# Mutating a nanobody against density-regulated protein

The target, density-regulated protein: FFSFIGGRGQIKQKKKTVPQKVTIAKIPRAKKKYVTRVCGLATFDIELKEAQRFFAQKFSCGASVTAEDEIIIQGDFTDDIIDVIQEKWPEVDDDSIDDLGEVKK

The starting nanobody, numbered sequentially like the target: QVQLVESGGGLVQPGGSLRLSCVDSRSLISVLPPNWYRQAPGKERELVAALDRGGNTGYADSVKGRFTISRDNAKNTVYLQMRDLKPEDTAVYYCNLERRYRGRESPWGQGTQVTVSS

Predicted starting complex, target first:
């Protein structure tokens, strides 16, 4: 992700204060109703609106982008979504993605 | 969890045809490359047909020209069309979806028995 070229050949080694990491969580909404939360795709420079459309199409469900590197997908897809992400974005490897399980929010 | 259910097997005479089906209850067939395997008694499970990530098909030499893998994403179903069946095709047939990275095992389904009687 380049925003600008500096005089010193722009440093590709800008210190990263946020590691490249994707997290997956299942969040209860109501009795036996869940959403799947995907955070961190932007740390891989993945455009969130593209990801949202992709998930909505692949899971045939509602998906929305929040303002904070977060996509909410209607339904419980935590068993499948890691495989789906890694097929679309191979740069997200097993060391870079974690399933946090069910979380309360 | 991914759950794949194979069906369409049966008893058939040599030279006959069968079409196997594999239904994915979690609808991942449109995302992950599907494969067909078979396991004959006393033998190891072997890959017989695959769709790769580019949509190309591949086949074991022993079935090439006789078997065709295909996918219907609207029905969440993968097919194996088998023609000119031979006694050596007798086996339990399984489908699976190829994962890119995951070390966690996906359990095999029950499979579907194909028996080609002489």
């Amino acid at each position: 992700f380049f925003s600008f070229i500096g005089g010193r050949g722009q440093i590709k080694q800008k210190k990263k204060t946020v590691p490249q990491k994707v997290t997956i969580a299942k969040i209860p909404r109501a009795k036996k109703k869940y959403v799947t939360r995907v955070c961190g795709l932007a740390t891989f420079d993945i455009e969130l609106k593209e990801a949202q459309r992709f998930f909505a199409q692949k899971f045939s469900c509602g998906a929305s982008v929040t303002a904070e590197d977060e996509i909410i997908i209607q339904g419980d897809f935590t068993d499948d979504i890691i495989d789906v992400i890694q097929e679309k974005w191979p740069e997200v490897d097993d060391d870079s993605i974690d399933d946090l399980g069910e979380v309360k929010k | 969890q991914v759950q794949l259910v194979e069906s369409g097997g049966g008893l058939v005479q040599p030279g006959g045809s069968l079409r196997l089906s594999c239904v994915d209850s979690r609808s991942l067939i449109s995302v992950l490359p599907p494969n067909w395997y078979r396991q004959a008694p006393g033998k190891e499970r072997e890959l017989v047909a695959a769709l790769d990530r580019g949509g190309n098909t591949g086949y074991a030499d022993s079935v090439k020209g006789r078997f065709t893998i295909s996918r219907d994403n609207a029905k969440n179903t993968v097919y194996l069309q088998m023609r000119d069946l031979k006694p050596e095709d007798t086996a339990v047939y399984y489908c699976n979806l190829e994962r890119r990275y995951r070390g966690r095992e996906s359990p095999w389904g029950q499979g579907t028995q194909v028996t080609v009687s002489s």

All structures and binding effects here were computed rather than measured, and they may be mistaken.

## G to K at position 103

The first variant changed the nanobody's G103, in CDR3. It had no reliable contacts, since the starting design could not be placed on the target with confidence.

Predicted binding improved, and this variant became the running best. K103 formed a salt bridge with the target's D95, lay against D94 and hydrogen-bonded to that residue's backbone. A long, positive side chain probably gave the loop a foothold on this acidic patch.

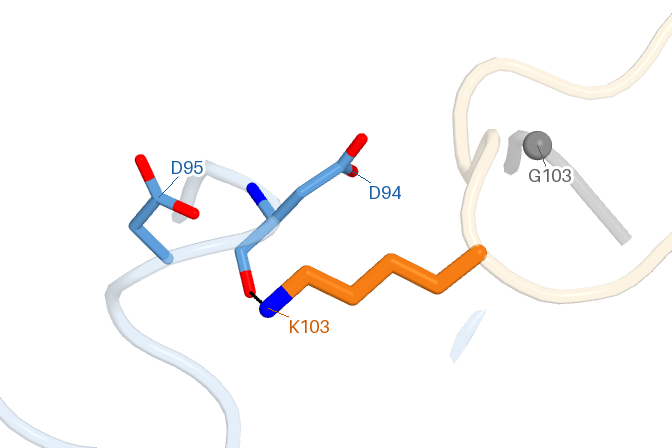
G to K at position 103 near the target's D94 and D95, with the old side chain gray, the new one orange and target residues blue. Here and below, any dashes link polar atoms that lie close in one sampled model; the description keeps to bonds found in a majority of the models.

## L to R at position 32

In CDR1, L32 rested against the target's D83 and E87. With arginine there, the variant scored far below the running best and was dropped.

It no longer had a convincing pose. Although arginine looks like a natural partner for acidic neighbors, the site may need leucine's more compact, nonpolar shape.

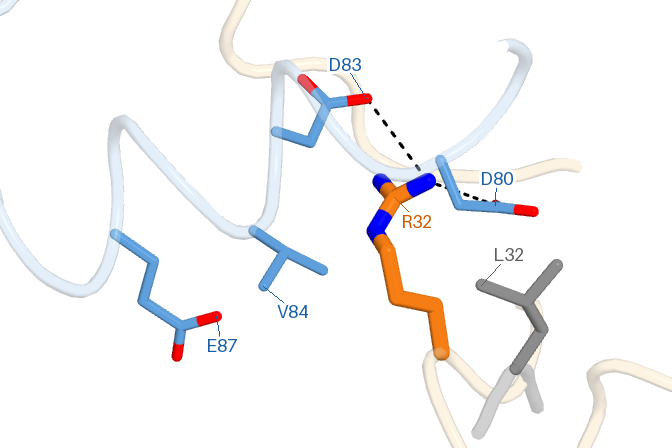
L to R at position 32, with the target's D80, D83, V84 and E87.

## R to Y at position 102

R102, in CDR3, hydrogen-bonded to the target's D94 through its own backbone. Replacing it with tyrosine sharply reduced predicted binding, so arginine stayed.

No dependable pose remained. Tyrosine could in principle make the same backbone bond, so the lost charge or the bulky ring is the likelier cause.

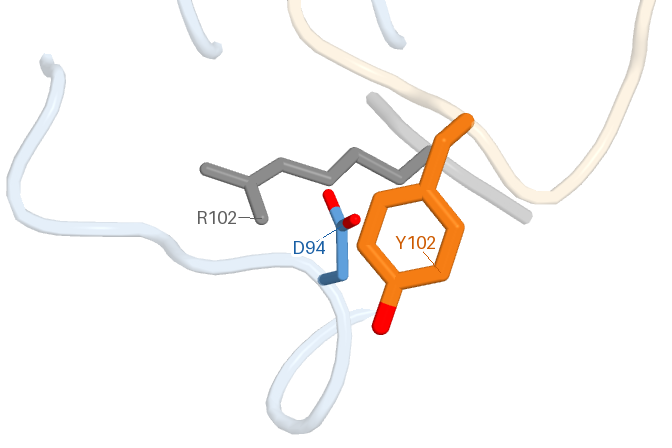
R to Y at position 102, beside the target's D94.

## R to K at position 102

The same arginine, with its backbone bond to the target's D94, was next changed to lysine. The modelled interface improved, and K102 joined the running best.

The bond to D94 persisted, so the contacts do not explain the gain. Taken with the tyrosine result, it suggests that a flexible, positive side chain suits this position.

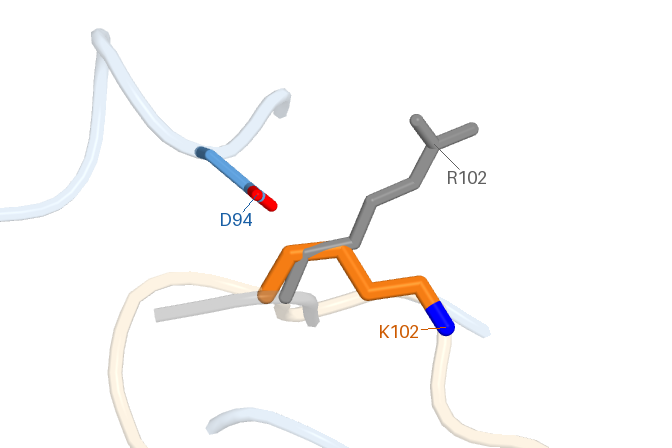
R to K at position 102, beside the target's D94.

## R to N at position 99

The nanobody's R99, in CDR3, lay against the target's D83 and formed a salt bridge with it. The asparagine variant scored far lower than the running best and was set aside.

Its placement on the target became uncertain. Short and neutral, asparagine cannot make that salt bridge, which may have been an anchor for the loop.

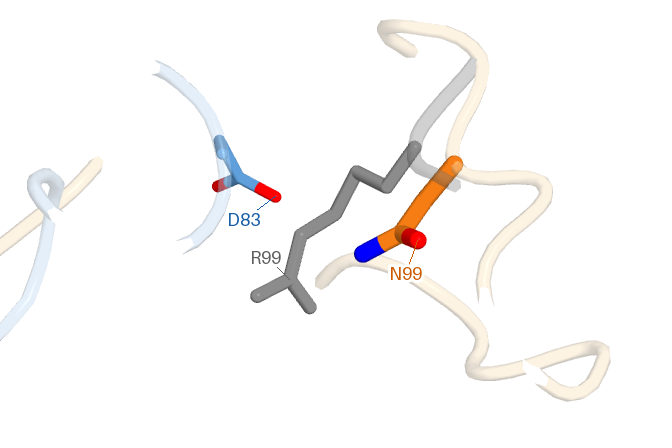
R to N at position 99 near the target's D83, with the variant laid onto the earlier design's pose.

## V to I at position 31

V31, in CDR1, touched the target's K58 and E87. Predicted binding was essentially unchanged with isoleucine, and the running best kept its valine.

I31 touched the same residues. There seemed to be room for the extra carbon, but little to gain from it in this design.

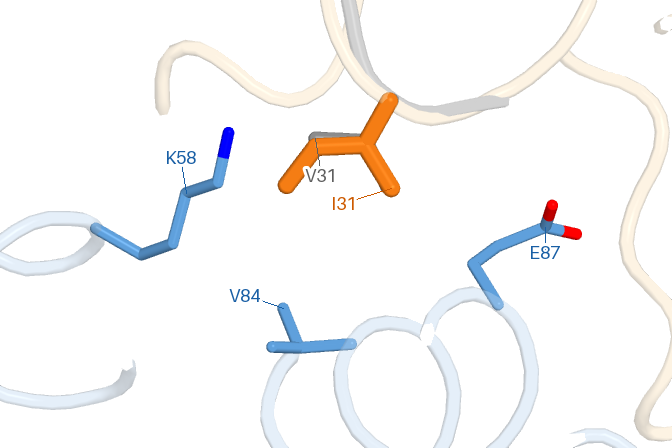
V to I at position 31, with the target's K58, V84 and E87.

## R to K at position 53 and Y to S at position 101

R53, in CDR2, formed a salt bridge with the target's E87. Y101, in CDR3, sat against I82, Q86 and D94, and its backbone hydrogen-bonded to Q86.

With both mutated, the modelled interface deteriorated badly, and neither mutation was kept. The variant had no credible pose. Lysine's shorter reach or the missing aromatic ring could have been responsible, but this variant cannot separate them.

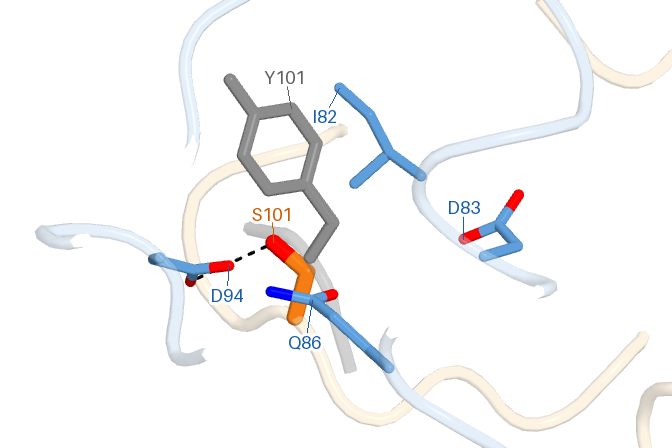
Y to S at position 101, with the target's I82, D83, Q86 and D94.

## Y to S at position 101 and S to N at position 106

Here the replacement of Y101, which touched the target's I82, Q86 and D94, was paired with a mutation of S106, a CDR3 residue with no lasting target contact. This variant scored above the running best and took its place.

S101 hydrogen-bonded to D94, while N106 made no consistent contact. The nanobody's R104 traded a salt bridge with the target's D99 for one with D83 and settled against I82, and K103's backbone gained a bond to D94. Removing the ring may have let the loop resettle, though neither mutation was tested alone. Serine's acceptability here casts suspicion on K53 in the previous variant.

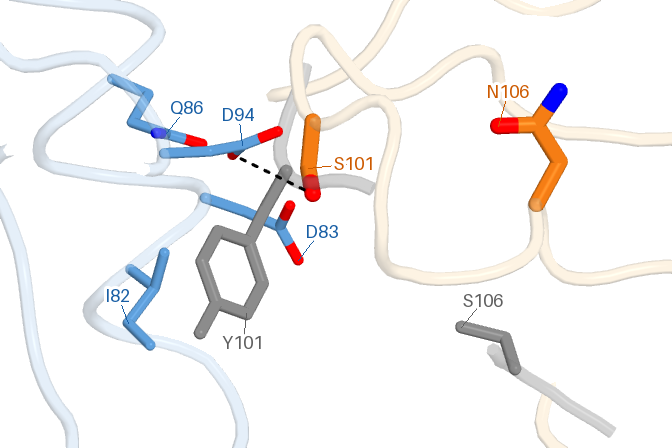
Y to S at position 101 and S to N at position 106, with the target's I82, D83, Q86 and D94.

## R to K at position 99

R99 still leaned on the target's D83 and formed a salt bridge with it. Lysine reduced predicted binding, and the running best stood.

K99 kept both interactions, but the rest of the loop shifted. Among other changes, K103 gained bonds to the target's backbone and lost its salt bridge with D95, while R100 stopped resting on E87. Charge alone seems insufficient at position 99, where arginine's broad tip may hold the loop in a better arrangement.

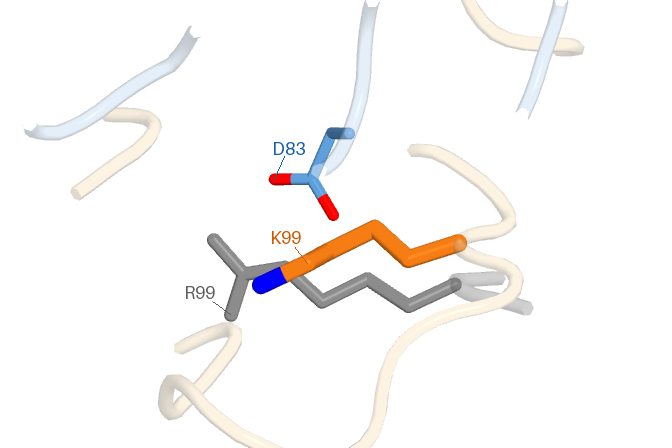
R to K at position 99, beside the target's D83.

## R to L at position 100 and R to N at position 104

In CDR3, R100 lay along the target's Q86, E87 and P90, with a hydrogen bond to Q86's backbone and a salt bridge to E87. R104 touched I82 and paired with the charge on D83.

Predicted binding fell steeply when both were replaced, and the pair was discarded. No trustworthy pose was found. The variant had given up positive charges facing an acidic surface, and either loss might have mattered.

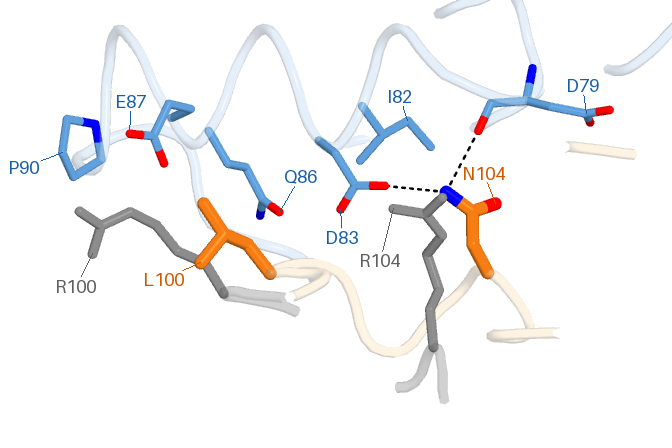
R to L at position 100 and R to N at position 104, with the target's D79, I82, D83, Q86, E87 and P90.

## R to V at position 104

This variant changed only R104, with its contact to the target's I82 and salt bridge to D83. It scored far below the running best, so R104 remained.

V104 still touched I82 but could not form the salt bridge, and K103 lost its own with D95. Nonpolar contact apparently could not substitute for arginine's charge and reach.

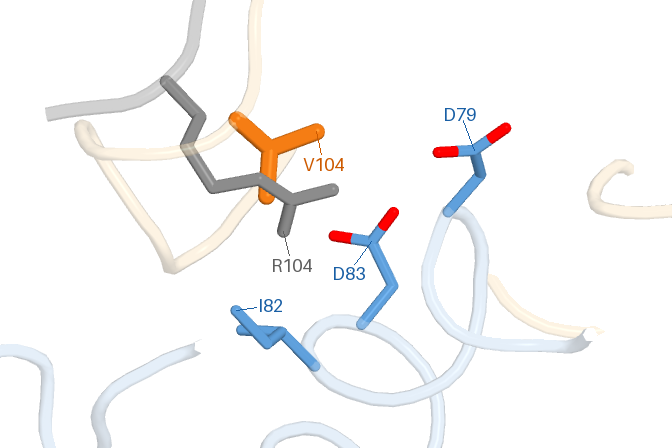
R to V at position 104, with the target's D79, I82 and D83.

## S to D at position 30

S30, in CDR1, only grazed the target's K58. Aspartate left predicted binding about where it was and was not adopted.

D30 did form a salt bridge with K58. Exposed ion pairs often gain little over contact with water, which may be why this one brought no clear benefit.

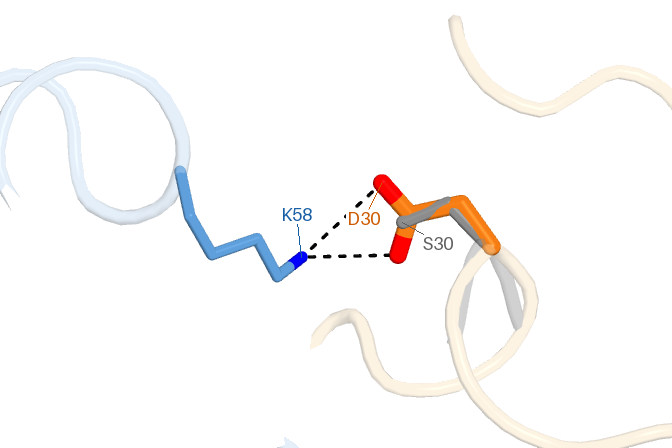
S to D at position 30, beside the target's K58.

## R to L at position 100

R100, which touched the target's Q86, E87 and P90, bonded to Q86's backbone and formed a salt bridge with E87, was now mutated alone. The variant scored about level with the running best and did not replace it.

L100 lay against Q86 and E87, and its backbone hydrogen-bonded to D83. Elsewhere, the nanobody's V2, R26 and R99 gained hydrogen bonds around the target's D76 and D79, while some contacts disappeared, including R26's salt bridge with D79. These gains and losses may have cancelled out. Since leucine was tolerated, N104 was the likelier problem in the earlier pair.

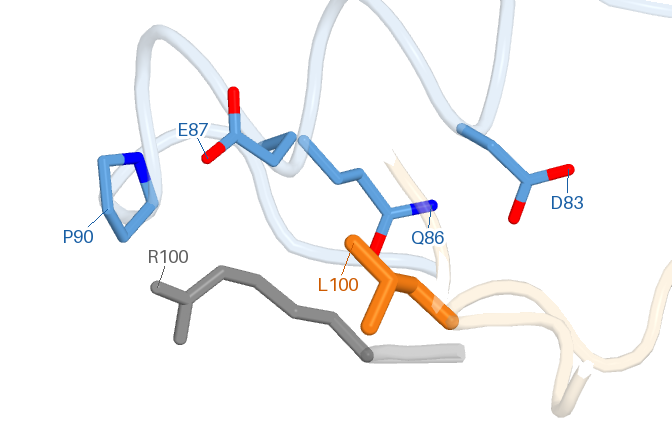
R to L at position 100, with the target's D83, Q86, E87 and P90.

## R to Q at position 53

The nanobody's R53 still held its salt bridge with the target's E87. With glutamine, the modelled interface deteriorated greatly, and the mutation was dropped.

Q53 made a hydrogen bond to E87, but a neutral amide was probably a poor replacement for the ion pair in this design.

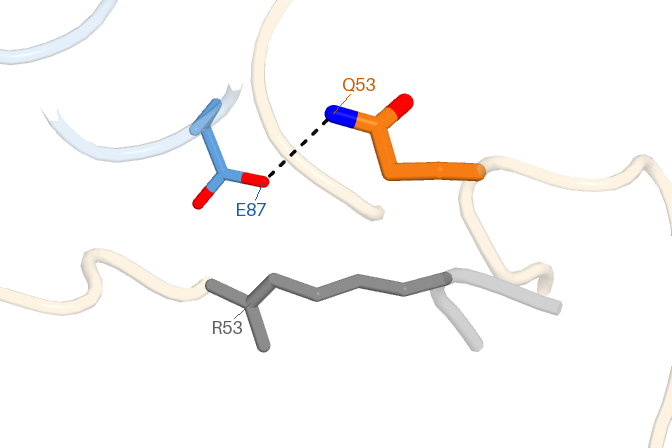
R to Q at position 53, beside the target's E87.

## V to I at position 31 and R to L at position 100

By now, V31 touched the target's K58, V84 and E87. R100 retained its contacts with Q86, E87 and P90, including the salt bridge.

Together, the mutations improved predicted binding and were carried forward. I31 lay against D83, V84 and E87, while L100 rested on Q86 and E87 and bonded to D83 through its backbone. The hydrogen bonds around D76 and D79 reappeared. Each mutation had been neutral alone, although I31 was tested in an earlier design. The larger isoleucine may have fitted better in the arrangement that came with L100.

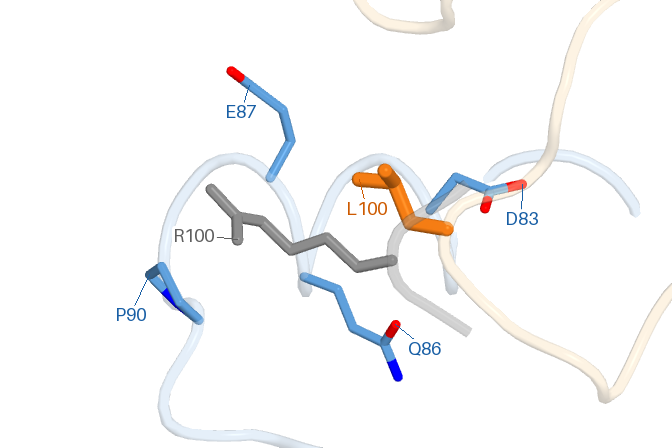
R to L at position 100, with the target's D83, Q86, E87 and P90.

## R to K at position 53 and E to P at position 105

In the new running best, R53 only brushed the target's E87, and E105, in CDR3, had no persistent target contact. Mutating both made no real difference to predicted binding, and neither change was kept.

Neither K53 nor P105 engaged the target steadily. The nanobody's V2 gained contact with D79, while K103 stopped resting on I97. Position 53 may have mattered less once its salt bridge was gone, though a compensating effect of proline cannot be excluded.

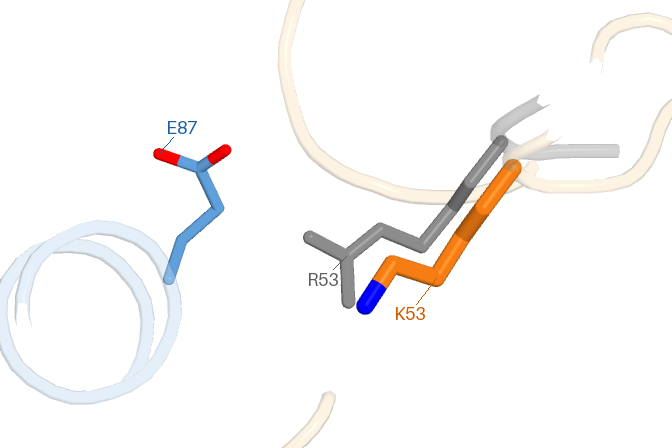
R to K at position 53, with the target's E87.

## The resulting design and what the target favors

The best design overall carried I31, L100, S101, K102, K103 and N106: QVQLVESGGGLVQPGGSLRLSCVDSRSLISILPPNWYRQAPGKERELVAALDRGGNTGYADSVKGRFTISRDNAKNTVYLQMRDLKPEDTAVYYCNLERLSKKRENPWGQGTQVTVSS

It scored far above the starting nanobody, with moderate confidence in its modelled interface.

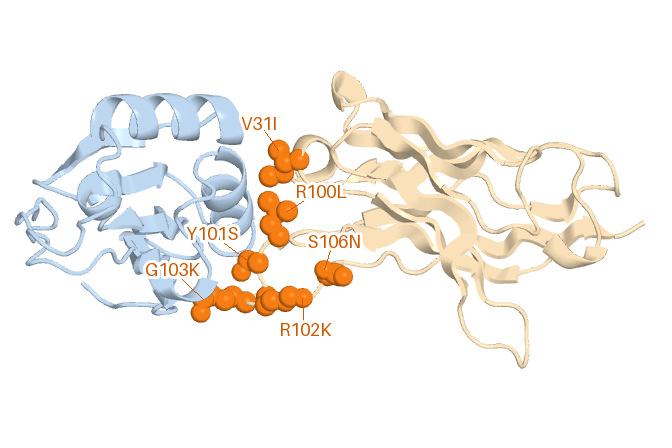
The whole final complex, with the target pale blue, the nanobody pale orange and side chains that differ from the start as orange spheres.

The predictions favor a positively charged CDR3 against the target's acidic surface. They prefer arginine at position 99, which finished in salt bridges with D79 and D83, and at 104, which paired with D79 and D99. Lysine suited position 102, whose backbone bonded to D94, and position 103, which lay against I82, D94 and I97. A small, polar serine at 101 fitted alongside them, hydrogen-bonding to D94.

Along the target's helix from D80 to E87, the predictions favor nonpolar side chains: isoleucine at 31 together with leucine at 100, and leucine at 32. The nanobody's V2, R26 and L28 extended the interface around D76 to D80, but were never varied.

The changes to avoid, by these predictions, are replacing arginine at 99 or 104, placing tyrosine at 102 or arginine at 32, and removing the charge at 53 while it pairs with E87. An added salt bridge to the target's K58 offered no clear predicted gain.